Student: The target is a lysozyme from Pseudomonadota: MSKLLDLIKHHEGVVKHAYQDSRSYWTIGCGRLVDEKLGGGLSDDEIDYLLANDVARCENEAVQYPFYAKMDEARKAVIISMLFNLGKPRFDQFQNMQAALLVGDYELAANEMVRGSNGGRSRWAEQVGKRADDLANMMRSGEWH

The starting design is a 63-residue minibinder: SRFREMRRFLGPMADEPVRIMLRKLGLEEYADDIIRALDRDEEPADPEVRAALERLYRAAAEN

The two are predicted to dock like this:
Amino acid sequence: MSKLLDLIKHHEGVVKHAYQDSRSYWTIGCGRLVDEKLGGGLSDDEIDYLLANDVARCENEAVQYPFYAKMDEARKAVIISMLFNLGKPRFDQFQNMQAALLVGDYELAANEMVRGSNGGRSRWAEQVGKRADDLANMMRSGEWH
Amino acid sequence: SRFREMRRFLGPMADEPVRIMLRKLGLEEYADDIIRALDRDEEPADPEVRAALERLYRAAAEN
């Protein structure tokens, strides 16, 4: 098995980013077709594997915040969802939300997730719409929605 | 030590959320000294700064 995989990697190459093949179809990895035009893509199991890895990376970031460990699972999921969508640099721009989280003021934290510096909606809440409102409601209640 | 306990909990926070919370507690005048102490792992010599840090820690850790 391992010799066959090494042979294929050697012949096909290993590309960690999306690229177009010689016919301009989207491809990744060791020649994996992902272009929908030719019926390419990922299996359900492959999608689940990637998602689990990406969530684990977000959890490794989340545990570094002192407010995270004491949260219930629903509010932890809000933090993970924000890190997943925004990345750490943009998540850290929510300074008032993080200050509220530090002292366990989840009502204030929920408000600060969707409130922008100009008094309107945050840029994130404008970009993702209802998703931000759903997550803010989860932060307020500590219940899954 | 007590300072090490507080630093272990608060030190991972970015400076601005800490400053925001100190302002809300009426302790902003100590914010520069507290943030410096957390960043440098050096217990503050000033007892007023130590007391302010204690108040922040209790607000954060006891909620």

How does it sit?

Tutor: Binder F9, L10 and M13, from helix 1 and the following loop, cover a patch formed by target P66, F67 and L102. On binder helix 2, E16, P17, I20 and M21 lie along the target helix running through Q95, A99 and V103. In helix 4, binder A60 touches target L102, and its backbone hydrogen-bonds to K70. All structures and outcomes here come from a model's predictions, not from measurements.

Student: The first trial makes F9A, L10E and M21R. Binder F9 touches target P66, L10 touches L102, and M21 meets A99 and V103.

Tutor: The predicted effect is negative, and the model finds no reliable placement. Shrinking a ring and putting charges against nonpolar surface probably both hurt.

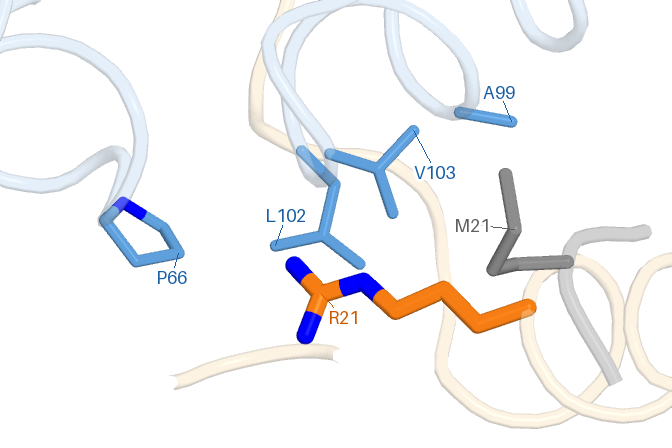
M21R on the earlier pose near target A99, L102 and V103, with the old side chain gray, the new one orange and target residues blue. Each close-up shows one of several predicted models, with close polar atoms joined by dashes; some don't hold up in repeat predictions, and the text doesn't count them.

Student: What about M13Y and I34V? Binder M13, in the loop, contacts target P66, F67 and L102; I34, in helix 3, has no lasting contact.

Tutor: Predicted affinity rises, making this the incumbent. The pose shifts: Y13 lies against target Q95 and L102, binder F9 reaches L102, and the backbones of P12 and A14 hydrogen-bond to Q95. Binder L10 leaves L102, E16 leaves Q95 and P17 leaves Q98. With V34 still off the interface, the ring is the likelier cause, though it isn't tested alone.

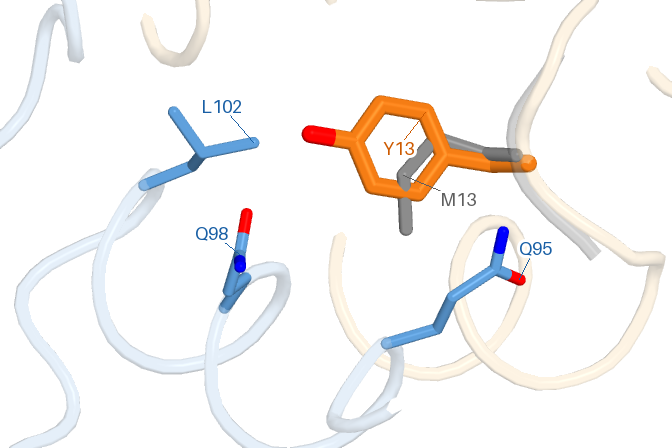
M13Y near target Q95, Q98 and L102, with the old binder laid onto the new pose.

Student: Next come A14L and I20M. Binder A14 has that backbone bond to Q95, and I20 rests against target N96, A99 and L108.

Tutor: Computed binding goes down sharply, with no dependable pose. Flexible methionine may fit less snugly than branched isoleucine, or leucine may disturb the loop.

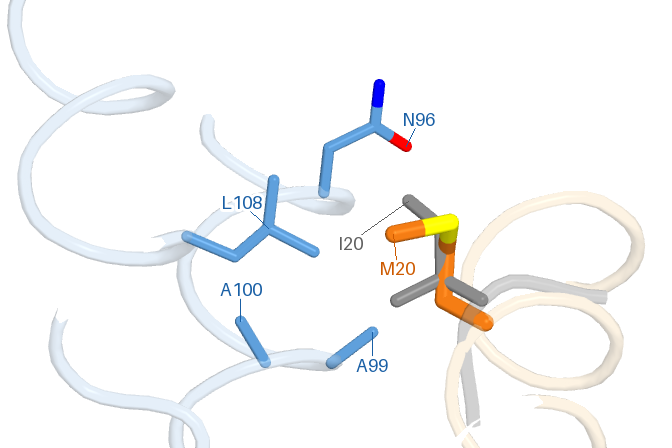
I20M on the earlier pose, beside target N96, A99 and L108.

Student: And Y13F, D39E and D46S? Binder Y13 contacts target Q95 and L102, while neither aspartate holds a steady contact.

Tutor: This variant is much less likely to bind, by the model, which cannot settle on a pose. Position 13 loses only a hydroxyl, and the contacts don't explain the drop.

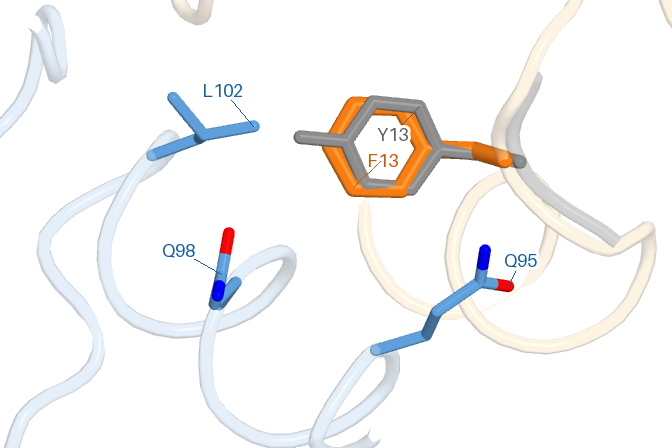
Y13F on the earlier pose, near target Q95, Q98 and L102.

Student: How do E16Y and P17L fare in helix 2? Binder E16 grazes target N96, and P17 sits against Q95.

Tutor: Predicted affinity falls steeply, and the placement becomes uncertain. Proline may shape the start of this helix, or the larger side chains may crowd the target.

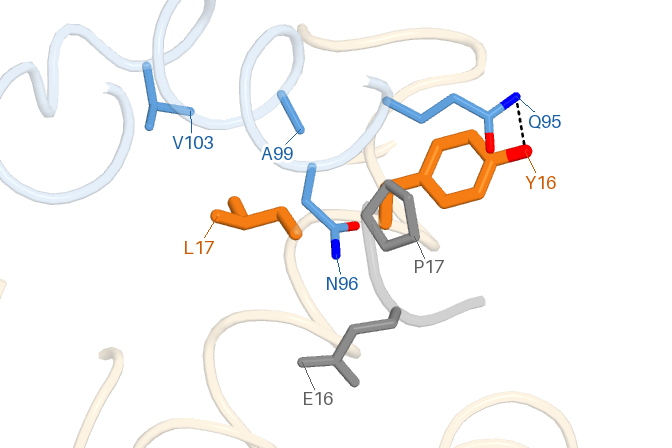
P17L and E16Y with target Q95, N96, A99 and V103.

Student: Then Y13V and A60L, where binder Y13 touches target Q95 and L102, and A60 also touches L102?

Tutor: The predicted effect is strongly negative, without a trustworthy pose. Valine may be too short to replace the ring, and leucine too large where the end of the binder approaches the target.

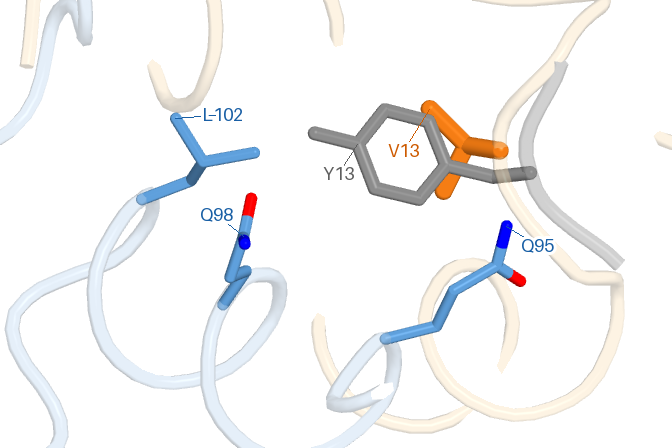
Y13V on the earlier pose, beside target Q95, Q98 and L102.

Student: Now I20D and L25R. Binder I20 meets target N96, A99 and L108, and L25 just brushes V103.

Tutor: Computed binding drops a long way, and no clear pose emerges. Both changes bring charge to largely nonpolar surface, where shedding water is probably costly.

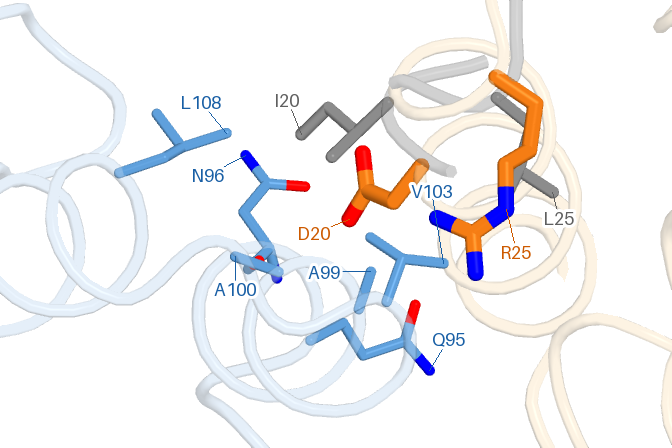
I20D and L25R on the earlier pose, with target N96, A99, V103 and L108.

Student: What of P12S, Y13F and A14R? Binder P12 and A14 bond to target Q95 through their backbones, and Y13 contacts Q95 and L102.

Tutor: Predicted affinity rises greatly, and this becomes the incumbent. The backbone bonds persist, F13 keeps the ring's contacts, and R14 lies against Q95 and adds a hydrogen bond to it. Arginine's long, polar side chain plausibly suits that glutamine, though the credit belongs to the set. Y13F also appears in the fourth trial, so its accompanying changes evidently matter.

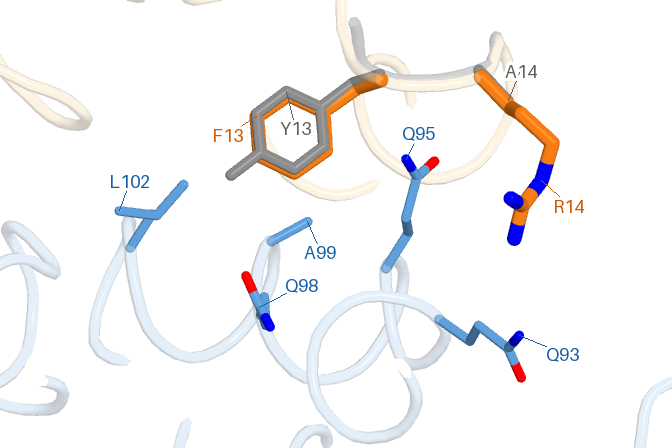
Y13F and A14R with target Q93, Q95, Q98 and L102.

Student: Next are F13L, M21N and K24S. Binder F13 touches target Q95 and L102; M21 covers A99, L102 and V103; K24 reaches V103 and D105.

Tutor: By the model, binding is far less likely, and the pose is unresolved. All three side chains shrink, probably leaving the target's nonpolar patch poorly covered.

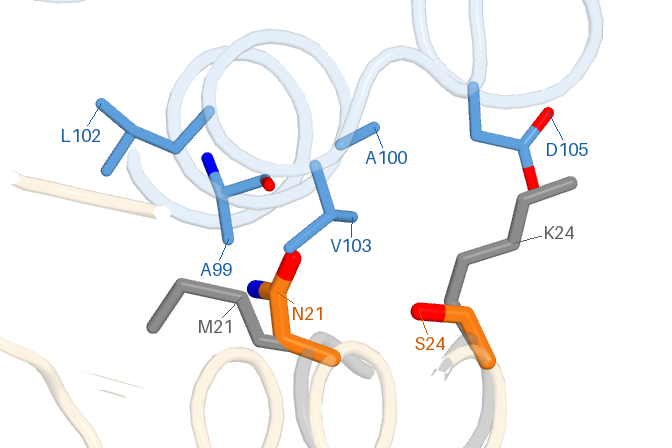
M21N and K24S on the earlier pose, near target A99, L102, V103 and D105.

Student: And R40S with A61F? Binder R40, in a loop, has no regular contact, and A61 in helix 4 skims target P66.

Tutor: Computed binding goes up, so both changes join the incumbent. F61 settles against P66, while S40 stays off the interface. Binder F9 gains target Y65, F13 gains A99, and K24 forms a salt bridge with D105. Aromatic rings stack well on proline, which suggests F61 contributes, but it isn't isolated.

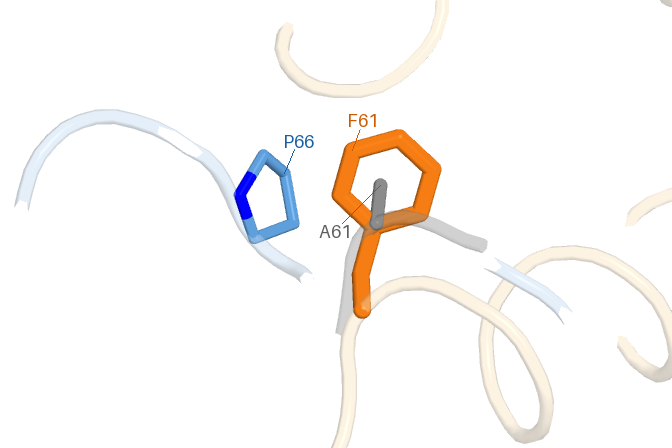
A61F beside target P66.

Student: How about I20E and M21Y? Binder I20 contacts target N96 and A99, and M21 contacts A99, L102 and V103.

Tutor: The predicted effect is heavily negative, leaving no credible pose. Glutamate puts charge beside A99, and rigid tyrosine may not mould to the surface as methionine can.

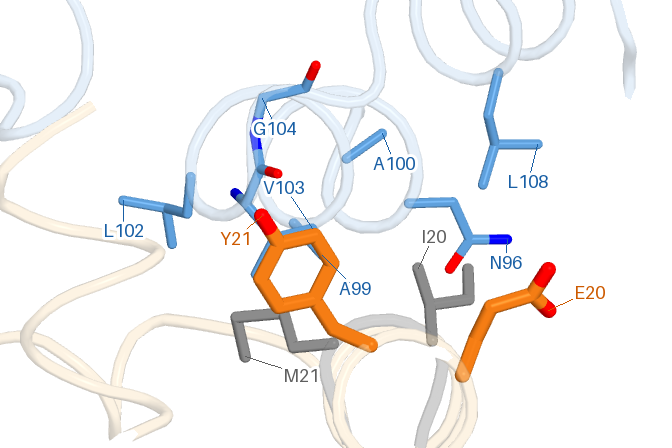
M21Y and I20E on the earlier pose, with target N96, A99, L102 and V103.

Student: Then I20H and F61Q, with binder I20 against target N96 and A99, and F61 against P66?

Tutor: Predicted affinity falls markedly, and the model is unsure where the binder sits. Both replacements are more polar, which likely weakens two separate hydrophobic contacts.

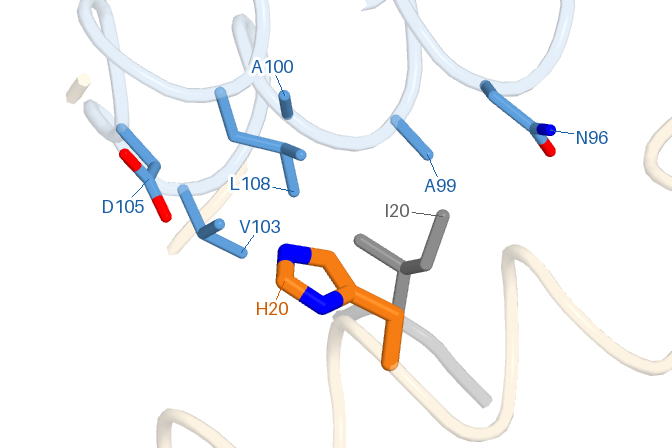
I20H near target N96, A99 and L108.

Student: What about F9Q and F13I? Binder F9 spans target Y65, P66 and L102, and F13 spans Q95, A99 and L102.

Tutor: The design is far less likely to bind, by the model, and lacks a convincing pose. Both rings around L102 go, and their broad faces are probably hard to replace.

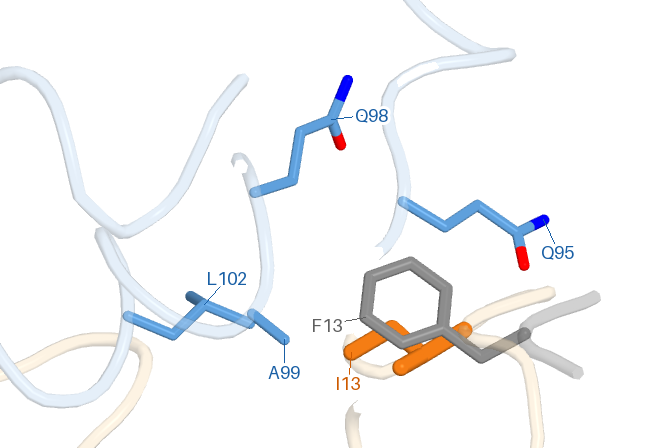
F13I on the earlier pose, beside target Q95, A99 and L102.

Student: Now F9V and M21H. Binder F9 touches target Y65, P66 and L102, and M21 touches A99, L102 and V103.

Tutor: Computed binding goes down substantially, with no firm placement. Valine presumably lacks the reach of F9, while histidine brings polarity to a greasy patch.

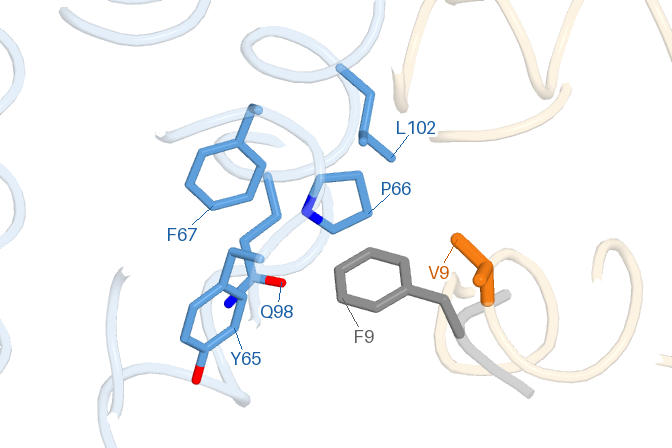
F9V on the earlier pose, near target Y65, P66 and L102.

Student: And F13K, E16K and I20A? Binder F13 contacts target Q95, A99 and L102, E16 lightly touches N96, and I20 meets N96 and A99.

Tutor: Predicted affinity plunges, and no pose is well supported. Lysine puts charge beside L102 and alanine likely leaves a gap; the share of E16K is unclear.

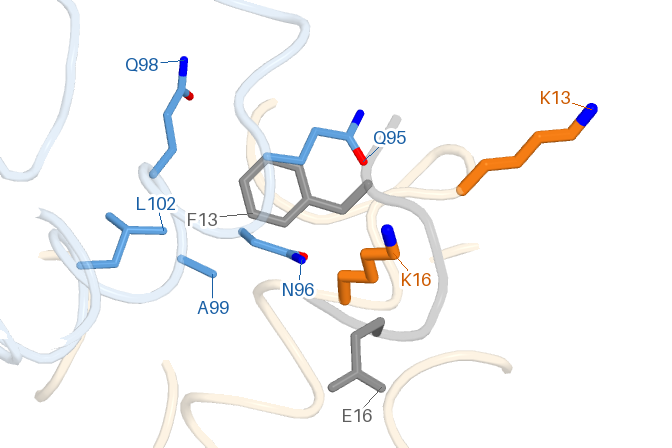
F13K and E16K on the earlier pose, with target Q95, N96, A99 and L102.

Student: What happens with R14L and I20F? Binder R14 lies against target Q95 and hydrogen-bonds to it, and I20 contacts N96 and A99.

Tutor: The predicted effect is negative, though a pose survives. L14 keeps only the backbone bond. F20 touches L108 instead of N96 and A99, and binder F13 trades A99 and L102 for Q98. The bulkier F20 may push the binder off its seat, compounding the weaker hold on Q95.

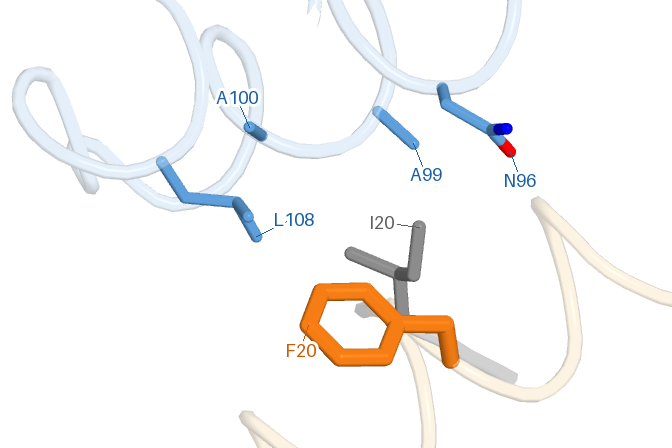
I20F near target N96, A99 and L108.

Student: Which design is best overall?

Tutor: The incumbent from the tenth trial, carrying P12S, M13F, A14R, I34V, R40S and A61F. Its predicted binding is far better than the start's, and the model is confident in its interface.

Its sequence is: SRFREMRRFLGSFRDEPVRIMLRKLGLEEYADDVIRALDSDEEPADPEVRAALERLYRAAFEN

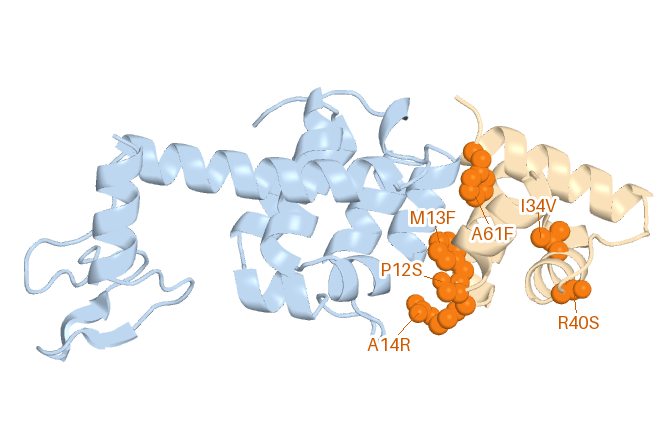
The final complex, with the target pale blue, the binder pale orange and side chains that differ from the start as orange spheres.

Student: So what does this target want from a binder?

Tutor: The predictions favor hydrophobic cover around target P66, A99, L102 and V103: aromatic rings at binder positions 9, 13 and 61, isoleucine at 20 and methionine at 21. Around that core, they favor backbone hydrogen bonds from 12 and 14 to target Q95, arginine at 14, lysine at 24 facing D105, and a backbone close to K70 at 59 and 60.

They disfavor charged, polar or much smaller side chains in the core, and added bulk at 17, 20 or 60. Every variant that replaces F9, I20 or M21 fares worse. Since changes always come in groups, these are inferred preferences, and even changes away from the interface may matter.